Q: How does the starting nanobody sit on its target, a VapC family toxin from a type II toxin-antitoxin system of Verrucomicrobiaceae?

Target: MILLDTDHISALQADGGAARDHLLRKMDASEDQDFAVTVISLEEQMRGWLAEIHGELDFTRQVGGYERLAGLTSFYSHWAVVGYTTKAASQTIQLKKAKVRIGTMDLKIASIAKSLNVLLLTANEKDFGQVPGLRRENWLR

Starting nanobody: QVQLVESGGGLVQAEGSLRLSCLVSGDTSHILFMGWYRQAPGKQREFVARIFGTGTTRYADSVRGRFTISKDNSKKTLYLQMGSLQPEDTAVYYCRLTIGRSYWGQGTQVTVSS

The two are predicted to dock like this:
């Protein structure tokens, strides 16, 4: 199993570009074809669209934000969505005790990946590089 | 839900040609890959050809130069043009579509006689 961080999911959702093309080539060439996403990435994207909708004062201009939010249900219905389990929560506690200081959403994503002992695809080396024992690669370049 | 229906299989003589079709219905937003696989009796299912959402194609070595994968987005149809067919191409051919999980068709039989 290979887990995608939110930046890789966003690259797949884009209409094109060099990052999307590179990611698709790497996915096609991979021996492991079991790709999955976390519920945390769904939460991040939902929070992003909710913030955009609620920041828009013109009710008519909210239409696009709600279309994007509804589109998340279609996209994620086609993926294996990995949950935040008790085992992942224990990893989160251990990383907190080890003073790993990254954002809470990233910490939960790392904890899921560590609890499953799987590769995480991310372009955020700054934050995930601080997580001991986390297997990670960047397939956007 | 996504549904895939293959057609165009049949019996053909060696060196002959066939065109397989795969009609796609349902939610097809954000397709990553579409492709063809085949399974001969007593063998594992094997990769034949793949087309990316970008239009880039890949082929198994055993079919390169003889088979062509293509798609028609307006007809929601994936094609496999098979030329210079040999008896070893005899198999059930499956259409595959990947968004995140994969969806498979029921398969269409191709039989190549000598």
């Amino acid at each position: 199993m290979i887990l995608l961080d939110t930046d890789h999911i966003s690259a797949l959702q884009a209409d094109g570009g060099a990052a999307r093309d590179h990611l698709l080539r790497k996915m096609d060439a991979s021996e492991d074809q079991d790709f999955a996403v976390t519920v945390i990435s769904l939460e991040e994207q939902m929070r992003g669209w909710l913030a955009e909708i609620h920041g828009e004062l013109d009710f008519t201009r909210q239409v696009g934000g709600y279309e994007r939010l509804a589109g998340l249900t279609s996209f994620y219905s086609h993926w294996a969505v990995v949950g935040y389990t008790t085992k992942a929560a224990s990893q989160t506690i251990q990383l907190k005790k080890a003073k790993v200081r990254i954002g809470t959403m990233d910490l939960k994503i790392a904890s899921i990946a560590k609890s499953l002992n799987v590769l995480l695809l991310t372009a955020n080396e700054k934050d995930f590089g601080q997580v001991p024992g986390l297997r990670r690669e960047n397939w956007l370049r | 839900q996504v549904q895939l229906v293959e057609s165009g299989g049949g019996l053909v003589q060696a060196e002959g040609s066939l065109r397989l079709s795969c009609l796609v219905s349902g939610d097809t937003s954000h397709i990553l890959f579409m492709g063809w696989y085949r399974q001969a009796p007593g063998k594992q299912r094997e990769f034949v050809a793949r087309i990316f959402g970008t239009g880039t194609t890949r082929y198994a070595d055993s079919v390169r130069g003889r088979f062509t994968i293509s798609k028609d987005n307006s007809k929601k149809t994936l094609y496999l043009q098979m030329g210079s067919l040999q008896p070893e191409d005899t198999a059930v051919y499956y259409c595959r579509l990947t968004i995140g999980r994969s969806y498979w068709g029921q398969g269409t039989q191709v039989t190549v006689s000598s």

A: All structures and binding effects here come from computation, not measurement. Numbering runs sequentially along each chain, without an antibody scheme.

In the binder's CDR1, D27 hydrogen-bonds to target S74 and H78, H30 rests on target F75, and L32 and F33 meet target L24. In CDR2, R50 forms a salt bridge with target D28, and F52 lies against target L24 and D28. In CDR3, I99, G100, R101 and Y103 gather around target H78. Each binder mutant is compared with the parent, the best design so far.

Q: What comes of L to I at position 32 with R to Q at position 101?

A: Predicted affinity is about the same, so the parent stays. Binder L32 sits against the hydrophobic target residues L12, L24 and W79, while binder R101 shares a backbone hydrogen bond with target H78. The mutant's placement is too uncertain to say what survives.

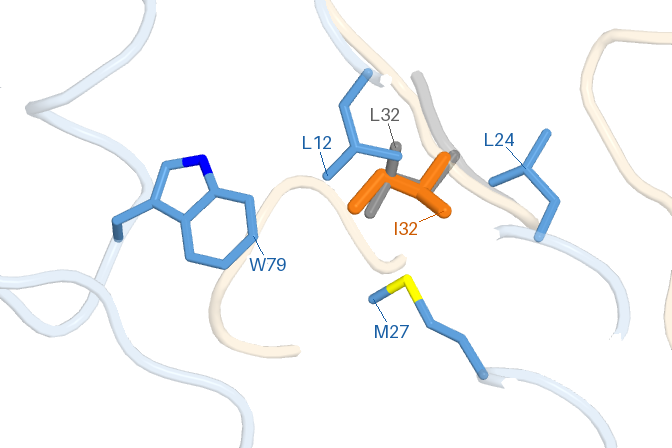
L to I at position 32 near target L12, L24, M27 and W79, with the old side chain gray, the new one orange and target residues blue. Only one of the repeated predictions is pictured each time, with dashes for its possible hydrogen bonds; the text goes by what most predictions agree on, which may be fewer bonds.

Q: And R to A at position 58, in CDR2?

A: The mutant performs much like the parent in silico and is not kept. Binder R58 only grazes target D28 here, so alanine, which makes no stable contact, probably gives up little.

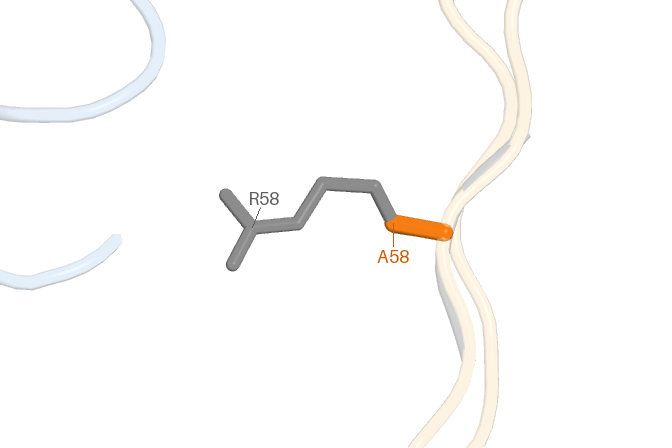
R to A at position 58, with the old binder overlaid on the new pose and no target residue near enough to draw.

Q: What about G to V at position 100 with R to Y at position 101?

A: The pair is predicted to destabilize the complex. Both parent residues bond backbone to backbone with target H78. Branched valine might distort this stretch of CDR3, but the mutant has no reliable pose, and neither edit can be blamed alone.

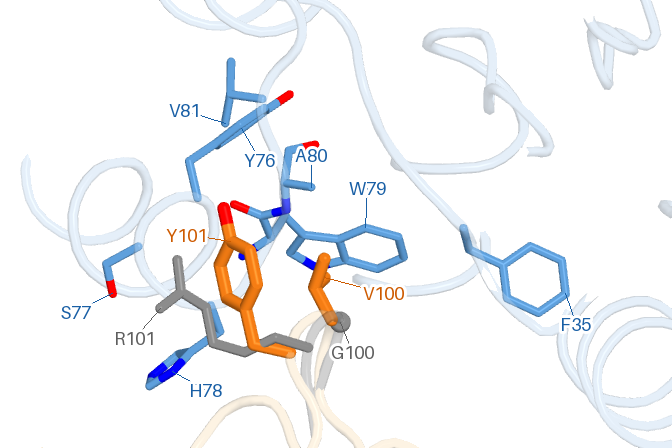
G to V at position 100 and R to Y at position 101, overlaid on the parent's pose near target S77, H78 and W79.

Q: How does R to N at position 101 fare?

A: Predicted affinity is essentially unchanged, and arginine stays. Asparagine keeps the backbone pairing with target H78 and trades packing there for a hydrogen bond to that residue's backbone. The exchange may roughly balance out.

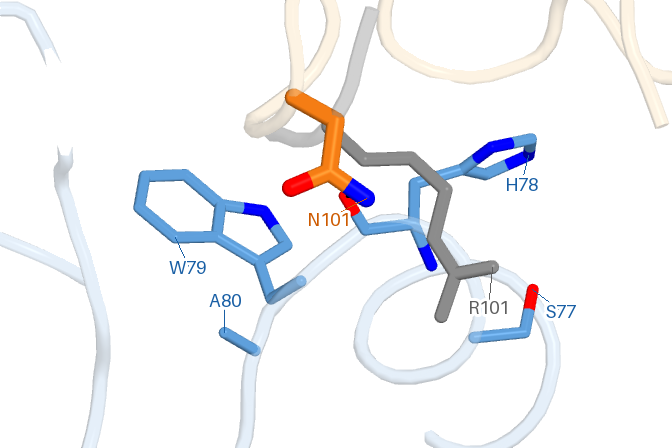
R to N at position 101, beside target S77, H78, W79 and A80.

Q: And Y to G at position 103?

A: It underperforms in silico. The binder's tyrosine both leans on target H78 and hydrogen-bonds to it. Glycine has neither ring nor hydroxyl and may loosen CDR3, a plausible cost, although the mutant's pose is unresolved.

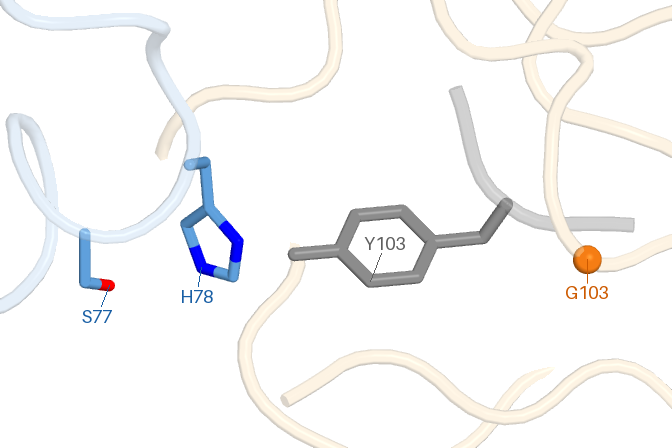
Y to G at position 103, overlaid on the parent's pose beside target S77 and H78.

Q: What does L to I at position 32 do alone?

A: It roughly ties with the parent in silico, so leucine remains. Isoleucine is similarly hydrophobic and might suit the same patch of target L12, L24 and W79, but no dependable pose confirms this.

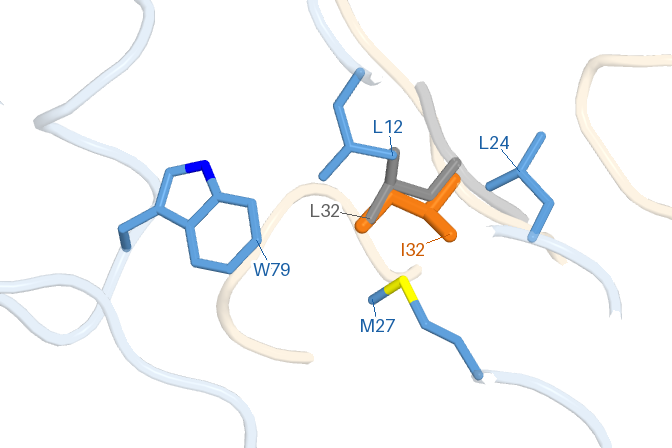
L to I at position 32, with target L12, L24, M27 and W79.

Q: What about T to E at position 56?

A: Predicted affinity is higher, and this mutant becomes the parent. The CDR2 threonine has no lasting contact with the target, whereas glutamate forms a salt bridge with target R25. Its greater reach and negative charge seem to suit this positive side chain on the target's helix.

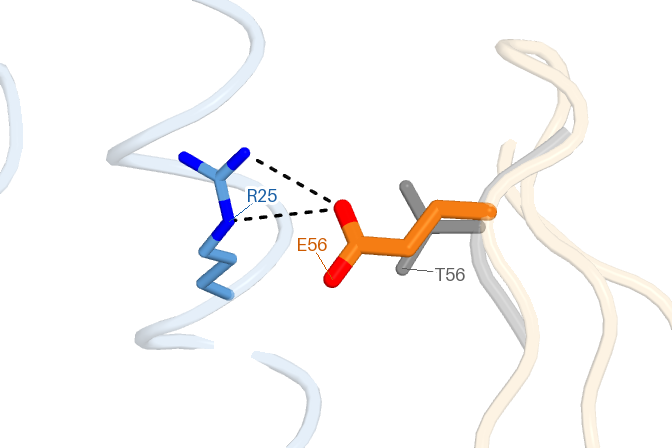
T to E at position 56, beside target R25.

Q: What follows from F to T at position 33 with R to H at position 101?

A: This mutant underperforms the new parent in silico. Binder position 33 has no steady contact in either design. In this parent, binder R101 also lies against target W79 and hydrogen-bonds to its backbone. Histidine packs against target H78, W79 and A80 but lacks that bond, while binder H30 gains contact with target S74. The missing bond may matter, though the edits are not separated.

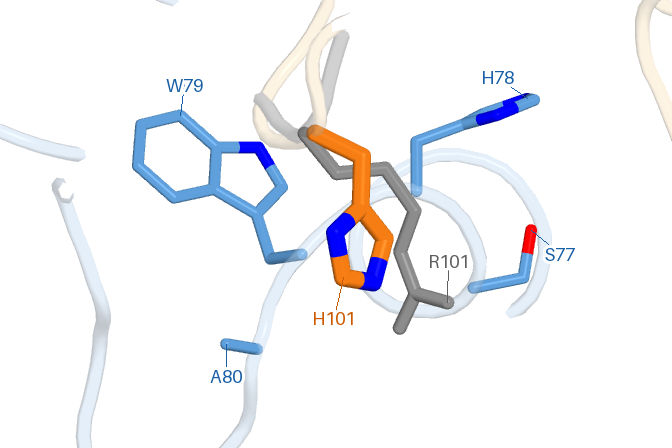
R to H at position 101, near target S77, H78, W79 and A80.

Q: And F to H at position 33 with R to M at position 50?

A: Predicted affinity is lower. Neither residue at binder position 33 holds a contact, while neutral methionine merely brushes target D28, where arginine makes a salt bridge. Binder R101 gains a bond to the backbone of target S77. The lost charge pair is a likely cause, but the edit at position 33 could contribute.

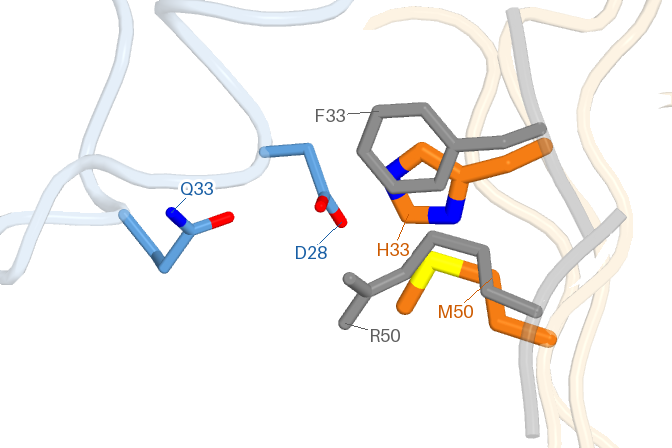
F to H at position 33 and R to M at position 50, with target D28 and Q33.

Q: How about R to Y at position 58?

A: The edit is predicted to destabilize the complex. In this parent, binder R58 forms a salt bridge with target D28, which tyrosine cannot replace. That may explain why alanine is tolerated in the starting design, where the bridge is absent. Where tyrosine sits is uncertain.

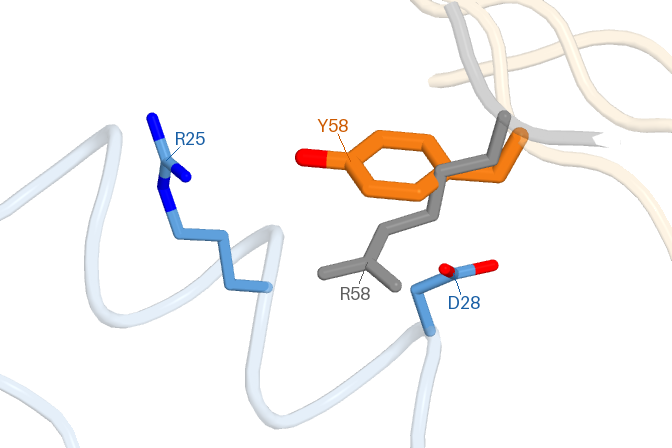
R to Y at position 58, near target R25 and D28.

Q: What happens with I to Y at position 99 and G to L at position 100?

A: Predicted affinity is far lower. Binder I99 rests on target H78, and binder G100 lightly touches target H78 and W79. Two larger side chains could crowd CDR3 against the target, but without a trustworthy pose this is only an inference about the pair.

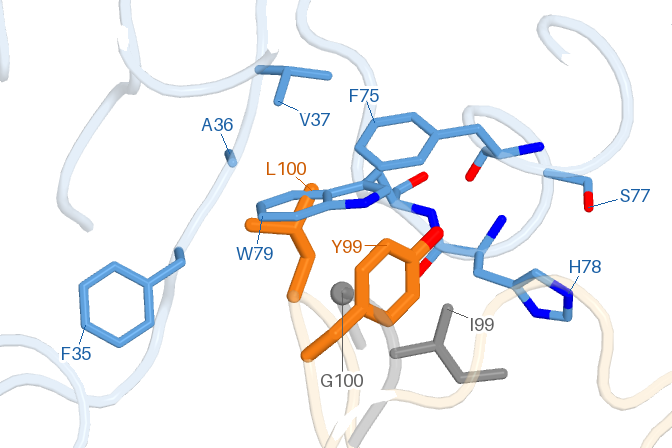
I to Y at position 99 and G to L at position 100, overlaid on the parent's pose near target F75, H78 and W79.

Q: And T to I at position 57?

A: Computed affinity hardly moves, and the parent stays. Neither side chain at this CDR2 position engages the target steadily. Binder R101 picks up a hydrogen bond to the backbone of target S77, with no evident benefit.

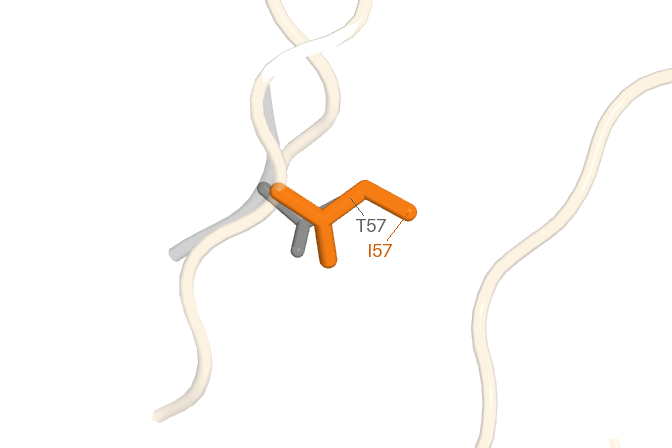
T to I at position 57, with no target residue close enough to show.

Q: What does R to T at position 101 do?

A: The mutant underperforms in silico. The binder's long arginine lies along target H78 and W79 and bonds to both backbones. Short, branched threonine probably cannot cover the same ground, though its contacts cannot be assigned with confidence.

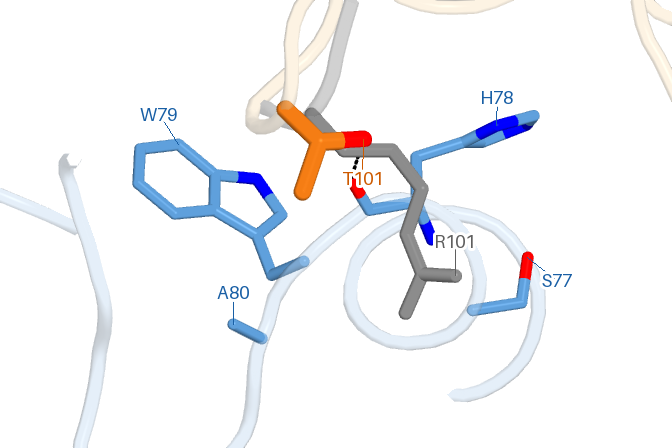
R to T at position 101, with target S77, H78, W79 and A80.

Q: How does E to Q at position 56 fare?

A: Predicted affinity is lower. Glutamine is about the size of glutamate but uncharged, and the salt bridge to target R25 disappears with nothing stable in its place. Together with the original threonine, this suggests that the position needs charge as well as reach.

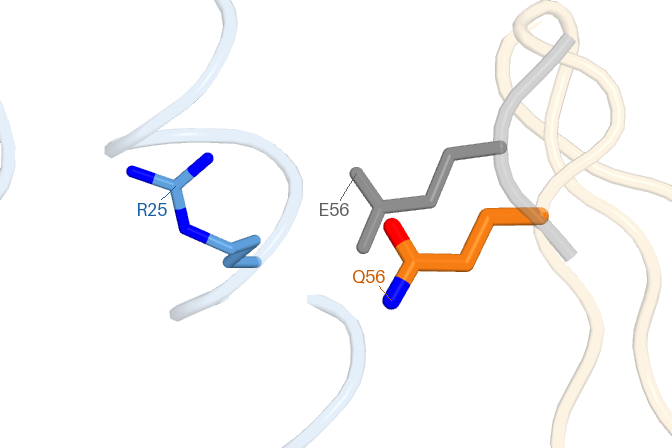
E to Q at position 56, beside target R25.

Q: And R to Q at position 101 by itself?

A: It is predicted to destabilize the complex. Glutamine keeps the backbone bond and packing with target H78 but loses the contacts with target W79. In the starting design, binder R101 lacks those contacts anyway, which may be why asparagine, or glutamine with the edit at position 32, is tolerated there.

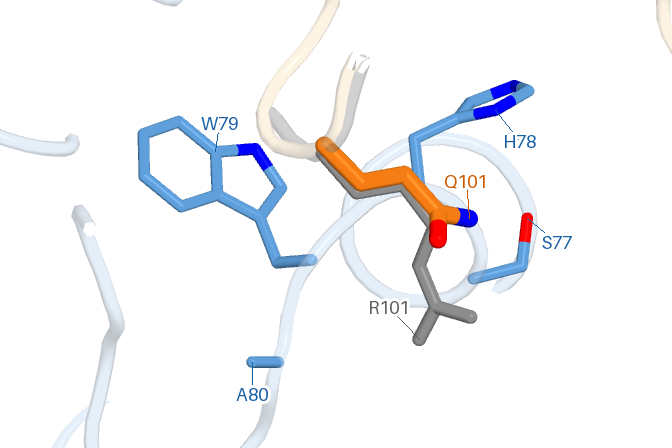
R to Q at position 101, near target S77, H78, W79 and A80.

Q: What about I to L at position 99?

A: This mutant far outperforms the parent in silico and replaces it. Leucine still rests on target H78 and adds a backbone hydrogen bond to target W79. In CDR1, binder H30 gains packing with target Q13, and binder L32 with target W79. Binder D27 exchanges its earlier contacts with target H78 for a backbone hydrogen bond. Moving the side chain's branch away from the backbone may let both loops settle better.

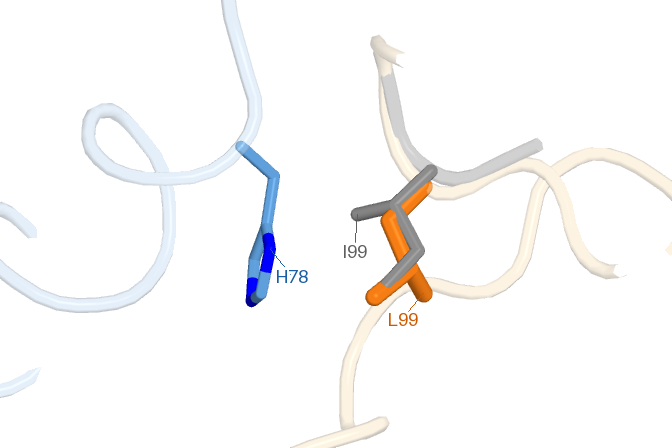
I to L at position 99, beside target H78.

Q: And D to E at position 27?

A: Predicted affinity stays about level, so the edit is not carried forward. Glutamate keeps the backbone hydrogen bond to target H78 and lies against target S74 instead of hydrogen-bonding to it. That suggests the bond to S74 is dispensable.

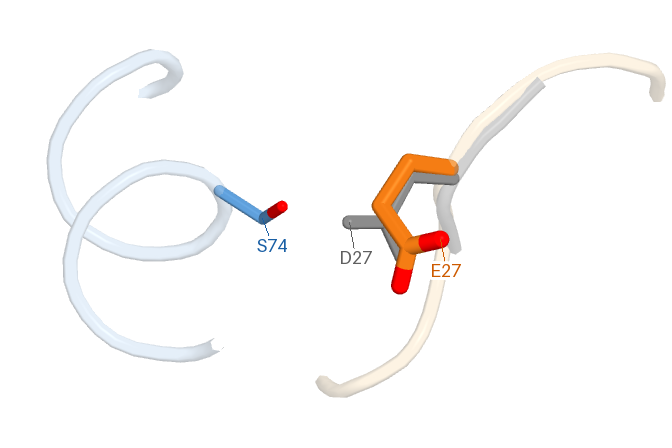
D to E at position 27, beside target S74.

Q: What comes of D to T at position 27 with F to L at position 52?

A: Predicted affinity is far higher, making this the new parent. Binder T27 only skims target S74 and H78, giving up aspartate's hydrogen bonds. Binder L52 keeps phenylalanine's packing with target R25 and D28 but leaves target L24, which binder T54 now meets. Binder R50 loses its packing with target D28 while keeping the salt bridge. The smaller leucine may let CDR2 reseat, but the contacts do not readily explain so large a gain, and neither edit can take sole credit.

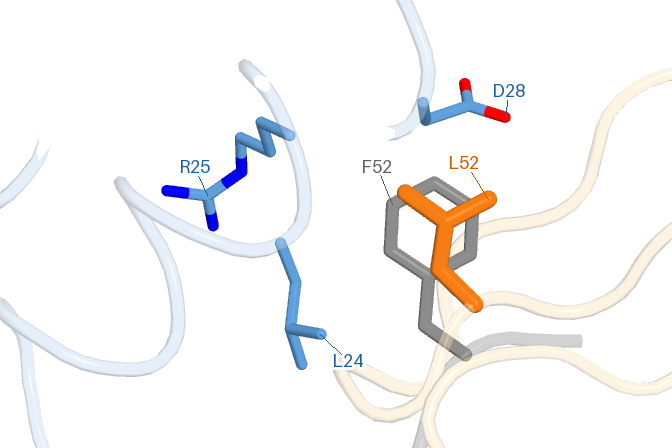
F to L at position 52, with target L24, R25 and D28.

Q: Which design is best overall?

A: That last mutant, which far outperforms the start in silico and has a confidently predicted interface. It carries D to T at position 27, F to L at position 52, T to E at position 56 and I to L at position 99.

Final nanobody: QVQLVESGGGLVQAEGSLRLSCLVSGTTSHILFMGWYRQAPGKQREFVARILGTGETRYADSVRGRFTISKDNSKKTLYLQMGSLQPEDTAVYYCRLTLGRSYWGQGTQVTVSS

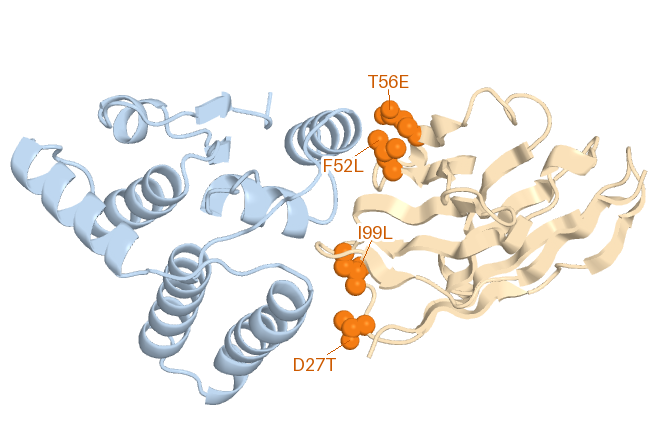
The final complex, with the target pale blue, the binder pale orange and side chains that differ from the start as orange spheres.

Q: So what does this target want from a binder?

A: The predictions favor complementary charges in CDR2: glutamate at position 56 for target R25, and arginines at 50 and 58 for target D28. Around target H78 and W79, they favor a CDR3 that makes backbone hydrogen bonds, with leucine at 99, arginine at 101 and tyrosine at 103. Hydrophobic binder L32 and F33 cover the patch around target L24 in the final model, and leucine at 52 is favored together with threonine at 27.

They disfavor removing a charge that forms a salt bridge, shortening binder R101 once it reaches target W79, and stripping the side chain from position 103. Both mutants that enlarge binder G100 also underperform in silico, so glycine is the safer choice there, although each carries a second edit.